# Nanobody variants against alpha-ketoglutarate decarboxylase

The target was alpha-ketoglutarate decarboxylase from Flavobacteriia.

Target sequence: MKKLVLFIFLAFSLTTFSQKTDFWDNVQFGGGFTLGFGNNQTTIGISPSAIYNFDNGFALGAGLGYLYSEINDFSTTAYSTSILSLYQTNFNVQFSGELEYYFAKQQIQGSNSFNSNFPALHLGVAYNQGRFAVGIRYDVLYDDDKSVFASPISPVVRFYF

Starting nanobody, numbered sequentially along the chain: ELQLVESGGGLVQAGGSLTVSCAASGFTISTNYMGWSRQAPGKERELVAAINSKGETQYADTVKGRFTISRDNAKNTLYLQMNSLKPEDTAMYYCAKIGLDPNGLSFYWGQGTQVTVSG

This is the structural model for those sequences.
């Protein structure tokens, strides 16, 4: 714990001492989120990430994900780690590739949890305006035998500062 | 092409037993998170039993010790054995494939089979 916190402080310090380098000038922080409500269902998702922007419209980054969904007495919690790439065109279209690994827990209230883990590779296309991108993505590694997700297709919302 | 067809419901006296089954097509039951839900008139649908790909089971407190979920992988069929039935178990019983999408939990349901406990 303390060593991890110290590493984060050292990384912050390096950006201060390296104010004249191009690396940190090209880094953006942000991510995506999901919020859903319906017939006794609640869904909350947040996916913080950081991307490095290259000069040619390409970006590469890494992220974490958290998703919680419940309906009545049944719930699912999923965590993920990800590597993502984005390609931003000059006509407000953004292409994406996201390699993710999920860790999920599912349970009926009061029971033991079921655990599962699985990879995903989402390819996507989004409309981008300003700091926002909104679109869809498709998981080409989708395996209905292992994934807790019901479908390979999902919406995506991204925001970067 | 996903289909879930429940069968085996009927009228049974309190204290009796009944097994309902669910034949699946278009996907493999044994590798999915599957469950049984029930809905009594005027009540919310309640997930009462679930089984994961590893064969581990979960039960709602209202049925624990009386109901048993199982599957037959060769027939791609899910079962719910219901023992010591009570009038409050009267409901439409639905087989479910359970998942998660970005909009939340996702259930694919069959048409249901009626279980009526008289008594």
């Amino acid at each position: 714990m303390k060593k991890l916190v110290l590493f984060i402080f050292l990384a912050f310090s390096l950006t201060t001492f390296s104010q004249k380098t191009d690396f940190w000038d090209n880094v953006q922080f942000g991510g995506g989120f999901t919020l859903g409500f319906g017939n006794n269902q609640t869904t909350i998702g947040i996916s913080p990430s950081a991307i490095y922007n290259f000069d040619n419209g390409f970006a590469l980054g890494a992220g974490l994900g958290y998703l919680y969904s419940e309906i009545n007495d049944f719930s699912t919690t999923a965590y993920s780690t990800s590597i993502l790439s984005l390609y931003q065109t000059n006509f407000n279209v953004q292409f994406s590739g996201e390699l993710e690994y999920y860790f999920a827990k599912q349970q009926i209230q009061g029971s033991n949890s079921f655990n599962s883990n699985f990879p995903a590779l989402h390819l996507g296309v989004a409309y981008n305006q300003g700091r926002f991108a909104v679109g869809i993505r498709y998981d080409v590694l989708y395996d209905d035998d292992k994934s807790v997700f019901a479908s390979p297709i999902s919406p995506v919302v991204r925001f970067y500062f | 092409e996903l289909q879930l067809v429940e069968s085996g419901g009927g009228l049974v006296q309190a204290g009796g037993s009944l097994t309902v089954s669910c034949a699946a097509s278009g996907f493999t039951i044994s590798t999915n998170y599957m469950g049984w839900s029930r809905q009594a008139p005027g009540k919310e649908r309640e997930l009462v039993a679930a089984i994961n790909s590893k064969g581990e089971t979960q039960y709602a407190d209202t049925v624990k010790g009386r109901f048993t979920i199982s599957r037959d992988n060769a027939k791609n069929t899910l079962y719910l054995q219901m023992n010591s039935l009570k009038p409050e178990d009267t409901a439409m019983y639905y087989c479910a494939k359970i998942g998660l999408d970005p909009n939340g939990l996702s259930f694919y349901w069959g048409q249901g089979t009626q279980v009526t406990v008289s008594g």

All structures and binding outcomes here were predicted by computation, and none was measured in an experiment.

## 1. I51M and E56I

Together, I51M and E56I in CDR2 were predicted to diminish binding. The binder's Glu56 had rested against target Phe114, which Ile51 only grazed. The candidate could not be placed reliably on the target, so contacts could not explain the loss. The starting design was retained.

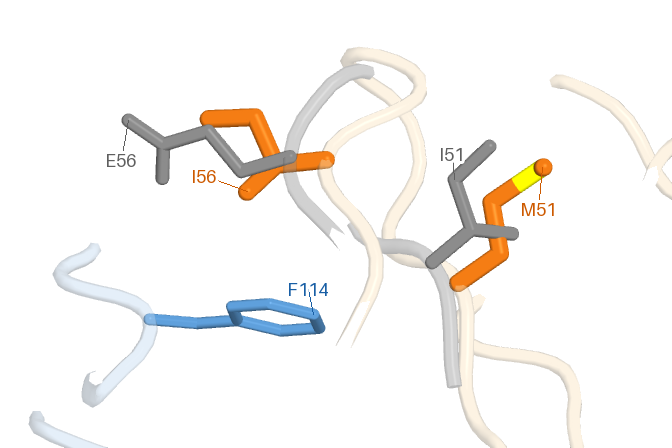
I51M and E56I near target Phe114, with old side chains gray, new ones orange and target residues blue. Each close-up shows one of several predicted models, with close polar atoms joined by dashes; only those that persist from model to model count as bonds in the text.

## 2. P102S

P102S in CDR3 was predicted to boost binding and was carried forward. Proline had lain against target Ser154 and Pro155, whereas serine made only glancing contacts. Nearby, binder Leu100 gained target Phe118 but lost contacts with Phe149 and Ala150. Removing proline's rigid ring may have let the loop settle more comfortably.

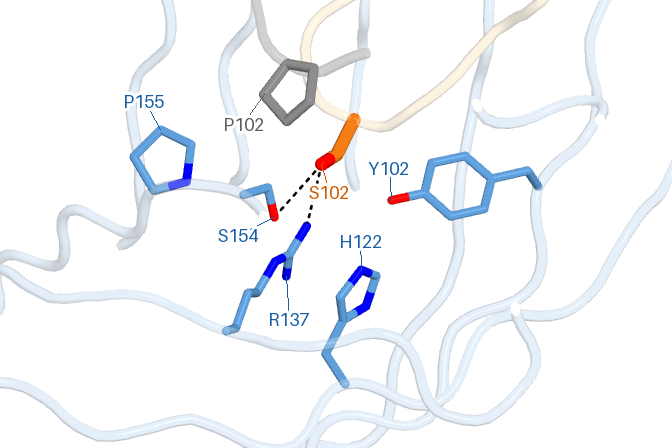
P102S with target Tyr102, His122, Arg137, Ser154 and Pro155.

## 3. E56D and N103Y

Pairing E56D with N103Y was predicted to diminish binding, and both were dropped. The shorter Asp56 still reached target Phe114, and Tyr103 in CDR3 made a backbone hydrogen bond to target Thr43, which asparagine had only brushed. These contacts did not account for the decline.

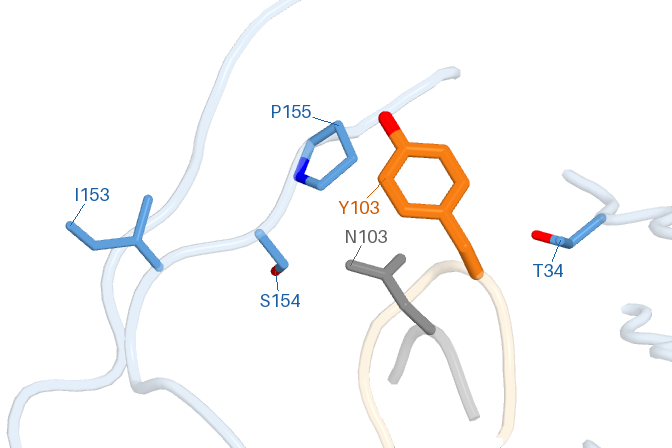
N103Y with target Thr34, Ile153, Ser154 and Pro155.

## 4. Y33L and D101T

Y33L in CDR1 with D101T in CDR3 was predicted to boost binding, giving the best design so far. Tyrosine had contacted target Gln106 and Phe114; leucine met Phe74 and Phe114, suitable partners for a nonpolar side chain. Binder Ala50 also reached Phe114, and binder Gln58 gained a hydrogen bond to target Ser111. Position 101 remained peripheral, but neither change was tested alone.

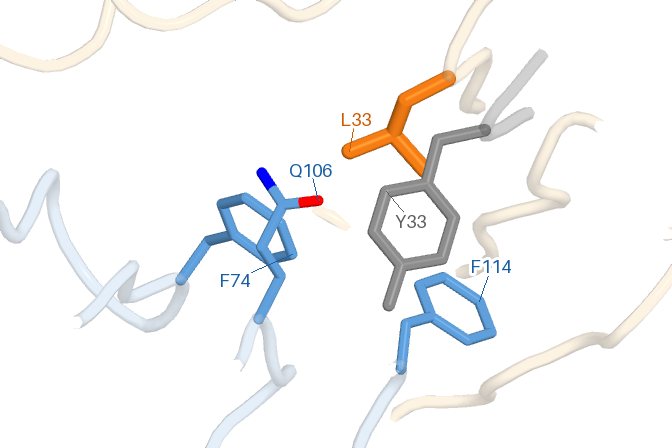
Y33L with target Phe74, Gln106 and Phe114.

## 5. L100P

The CDR3 change L100P was predicted to diminish binding sharply and was rejected. Leucine had nestled against target Leu67, Thr76, Val148 and Phe149 while hydrogen bonding, backbone to backbone, with Val148 and Ala150. Proline kept only a packing contact with Val148. With its constrained backbone and no amide hydrogen, it probably could neither preserve those interactions nor adequately replace them.

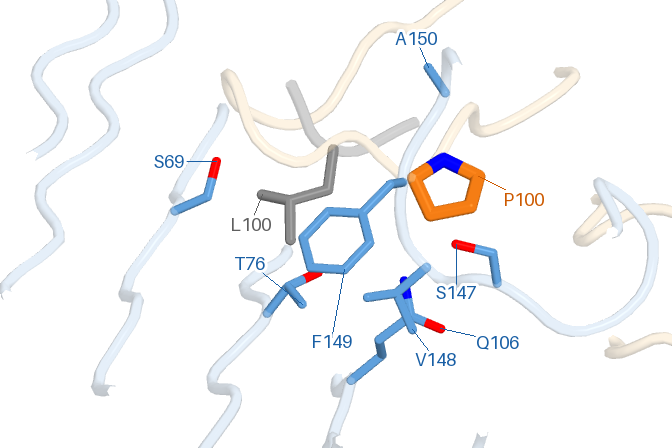
L100P with target residues including Thr76, Val148, Phe149 and Ala150.

## 6. S53W

Predicted binding was essentially unchanged by S53W in CDR2. Serine had touched target Asp145 and hydrogen bonded to its backbone, while tryptophan merely skimmed Lys146. Binder Asn103 gained a backbone hydrogen bond to target Thr43. Serine stayed, although its bond appeared dispensable.

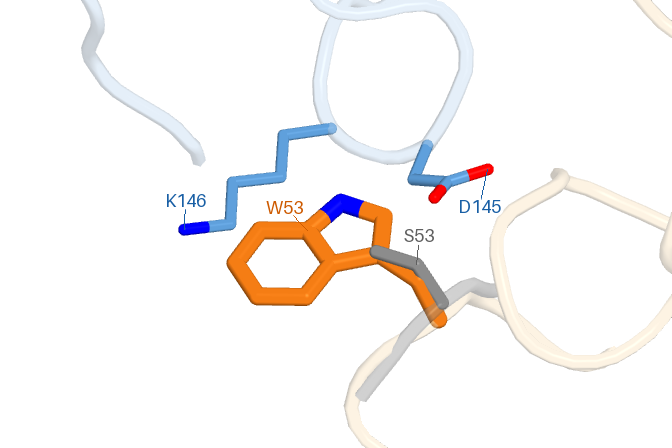
S53W beside target Asp145 and Lys146.

## 7. L100Y

L100Y left predicted binding about level and was not adopted. Tyrosine gave up leucine's contacts, including the backbone bonds, and leaned on target Gln106, Ser116 and Phe118. Binder Tyr108 took over target Val148 and Phe149, and binder Ser106 also met Phe149. This rearrangement plausibly supplied the compensation that proline had lacked.

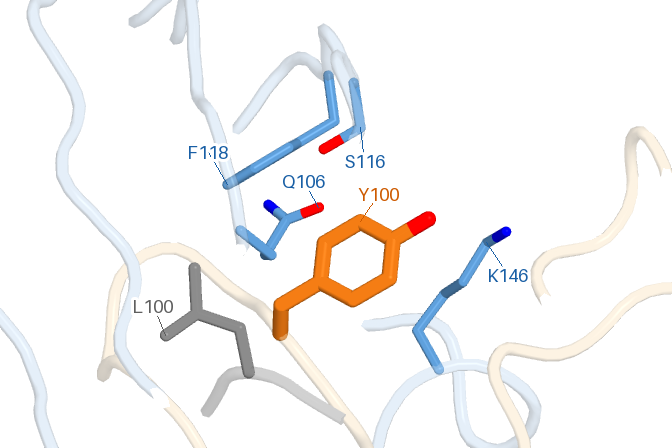
L100Y with target Gln106, Ser116, Phe118 and Lys146, the old binder overlaid on the new pose.

## 8. L33F

L33F was predicted to diminish binding greatly, so leucine remained. Phenylalanine kept target Phe74 and Phe114 and added Gln106. Elsewhere, however, binder Gln58, Leu105 and Phe107 lost contacts with target Ser111, Ser75 and Phe74, respectively. An aromatic ring here may have crowded the surrounding interface, a reading consistent with the earlier replacement of tyrosine.

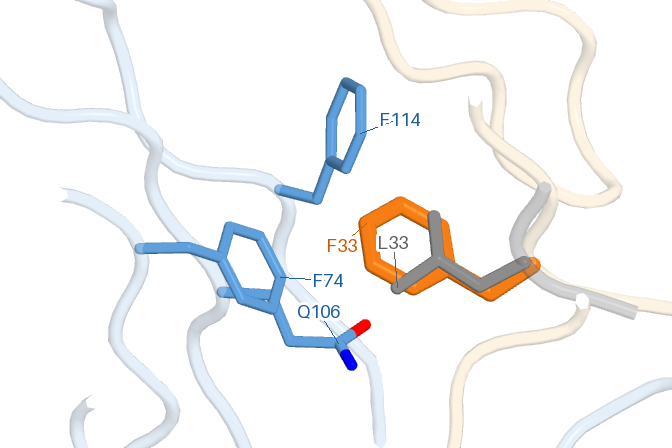
L33F among target Phe74, Gln106 and Phe114.

## 9. L100W and L105Y

Two larger CDR3 side chains, from L100W and L105Y, were predicted to diminish binding and were discarded. Trp100 reached target Ala78 and Phe118 and hydrogen bonded to Ser69, but lost the backbone pairing with Val148 and Ala150. Tyr105 kept most of leucine's packing and added hydrogen bonds to target Ser75 and Thr76, while binder Phe107 left target Phe74. The new bonds apparently did not repay the losses, though neither change could be blamed alone.

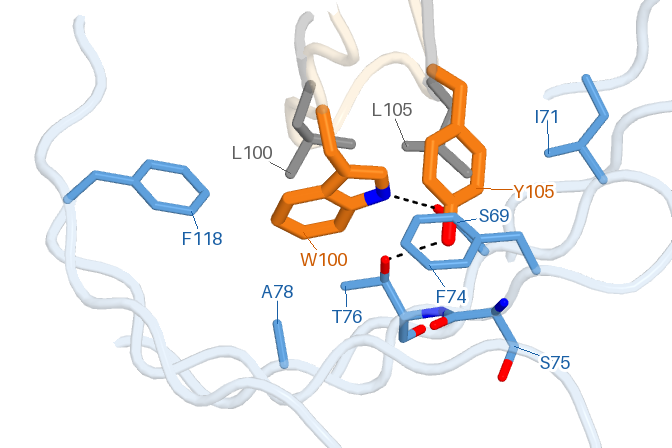
L100W and L105Y with target residues including Ser69, Phe74, Thr76 and Phe118, the old binder overlaid on the new pose.

## 10. S53D

S53D made little difference to predicted binding and was not kept. Aspartate lost serine's interactions with target Asp145 and found no stable partner. As with tryptophan, this suggested that binder position 53 contributed little.

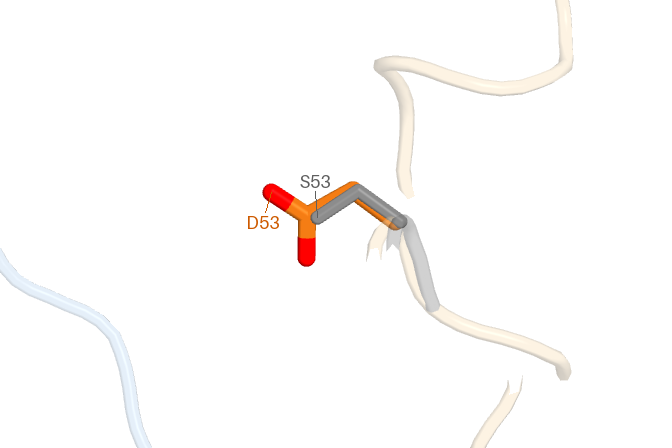
S53D, with the old binder overlaid on the new pose and no target residue near enough to draw.

## 11. Q58H

In CDR2, Q58H was predicted to diminish binding severely, and glutamine was retained. It had hydrogen bonded to the target backbone at Gln106, Ile108 and Asn112, as well as to Ser111. Histidine still touched Ile108 and Ser111 but bonded only to the backbone of Gln109, and the binder shifted. Glutamine's flexible amide, both donor and acceptor, probably fitted this target segment in a way the ring could not.

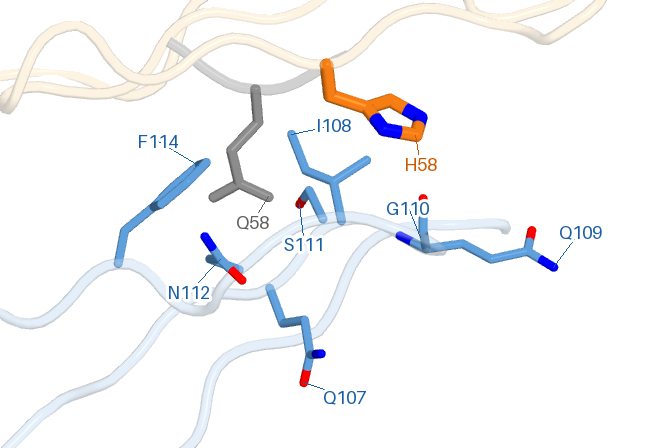
Q58H with target Gln107 through Asn112, and Phe114.

## 12. I98R

I98R in CDR3 was predicted to diminish binding by a wide margin and was set aside. Both side chains contacted target Phe74, but with arginine, binder Leu105 lost target Ser75 and Thr76, and binder Gln58 lost its bond to target Ser111. A long, charged side chain was likely a poor match for this nonpolar spot.

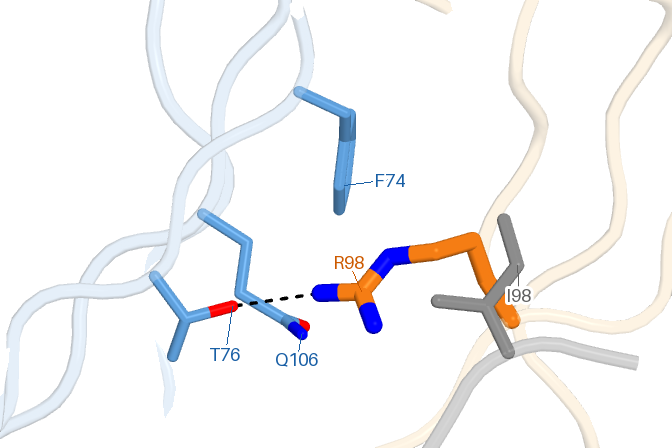
I98R with target Phe74, Thr76 and Gln106.

## 13. L100E

With L100E, predicted binding held steady, and the change was not carried forward. Glutamate preserved leucine's packing and backbone bonds and added hydrogen bonds to target Ser69 and Thr76. Binder Leu105 lost interactions with those same residues, perhaps cancelling the gain.

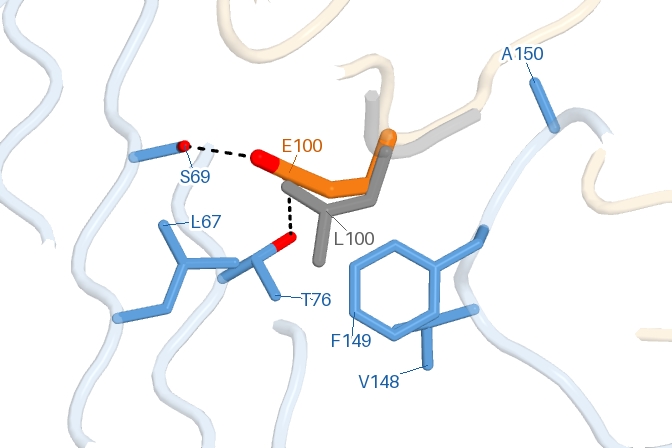
L100E with target Leu67, Ser69, Thr76, Val148, Phe149 and Ala150.

## 14. L33D and G104L

The candidate combining L33D and G104L was predicted to bind about as well as the best design so far, which it did not replace. Asp33 lost leucine's contacts with target Phe74 and Phe114, while Leu104 settled against target Leu67 and Ser69, where glycine had offered little. New hydrogen bonds also formed to target Asp145 and Lys146. Gains may therefore have masked a cost at position 33.

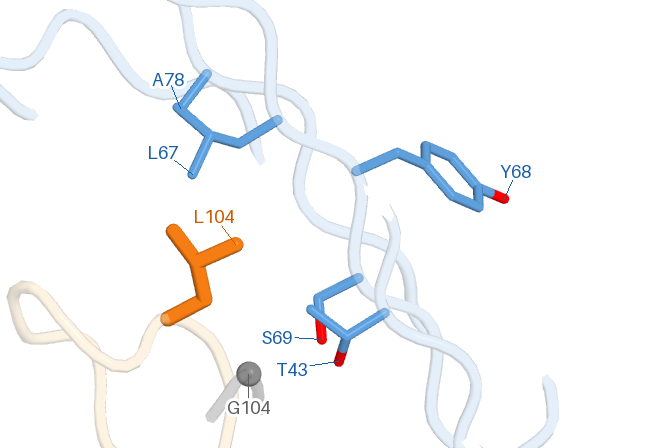
G104L with target Thr43, Leu67, Tyr68, Ser69 and Ala78, the old binder overlaid on the new pose.

## 15. T31K

The CDR1 change T31K was predicted to boost binding and was adopted. Threonine had touched target Asp144 and Asp145, while lysine touched only Asp144. Packing did not explain the gain. Attraction between the positive lysine and this acidic loop was a plausible cause, although no salt bridge was identified.

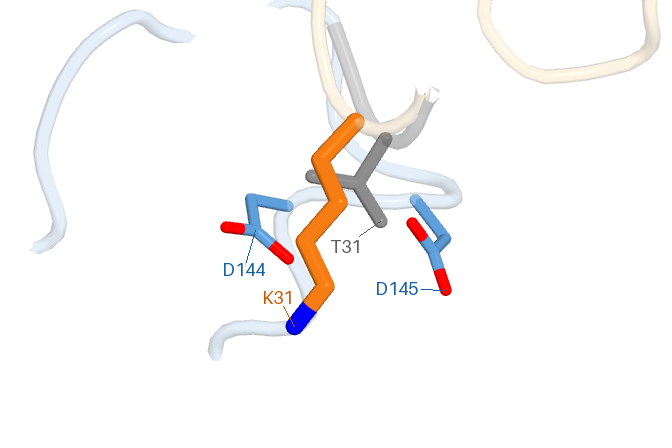
T31K beside target Asp144 and Asp145.

## 16. G99I and L105M

G99I and L105M together had no appreciable effect on predicted binding, and neither was kept. Ile99 pressed against target Ala150, which glycine had scarcely reached. Met105 preserved most of leucine's contacts but lost target Thr76 and the backbone bond to Gln41. Binder Lys31, Gln58 and Leu100 also shed interactions, possibly offsetting the added packing.

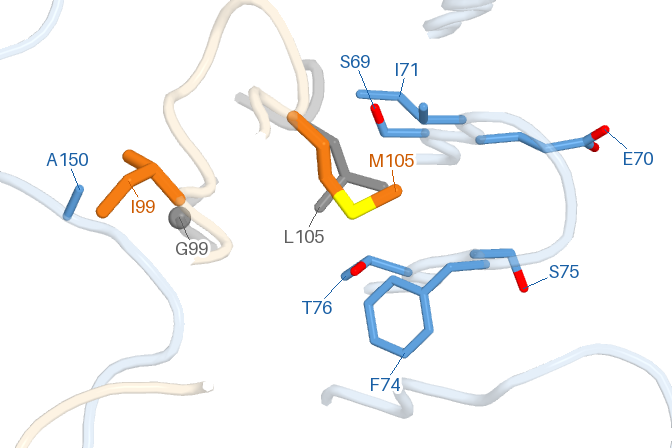
G99I and L105M with target residues including Ser69, Ile71, Phe74, Thr76 and Ala150.

## What the predictions favored

The best design overall was candidate 15, carrying T31K, Y33L, D101T and P102S. It was predicted to bind far better than the start, with moderate confidence in the modelled interface.

Final sequence: ELQLVESGGGLVQAGGSLTVSCAASGFTISKNLMGWSRQAPGKERELVAAINSKGETQYADTVKGRFTISRDNAKNTLYLQMNSLKPEDTAMYYCAKIGLTSNGLSFYWGQGTQVTVSG

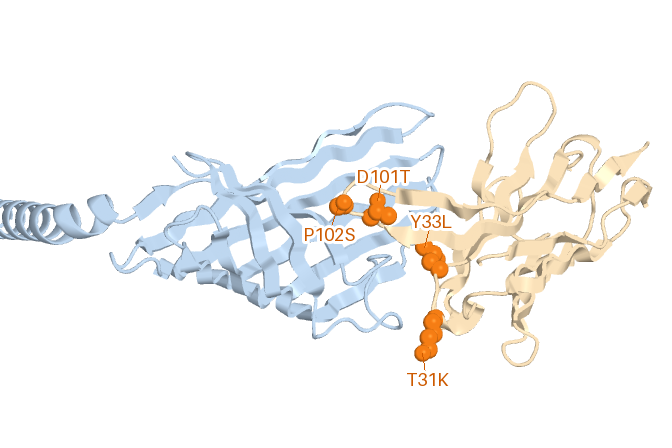
The final complex, with the target pale blue, the binder pale orange and side chains differing from the start as orange spheres.

The predictions favored nonpolar cover for target Phe74, supplied by binder Leu33, Leu47, Ile98, Leu105 and Phe107, with Leu33 and Ala50 also meeting target Phe114. Alongside this patch, they favored glutamine at binder position 58 for hydrogen bonding to the target backbone, and lysine at 31 near the acidic loop. In CDR3, serine was preferred to proline at 102. Binder position 100 accepted leucine, glutamate or tyrosine, in each case with target Val148 and Phe149 still covered, and position 53 tolerated very different side chains.

The changes to avoid, by these predictions, were phenylalanine at binder position 33, histidine at 58, arginine at 98, proline at 100, and large aromatics at 100 and 105 together.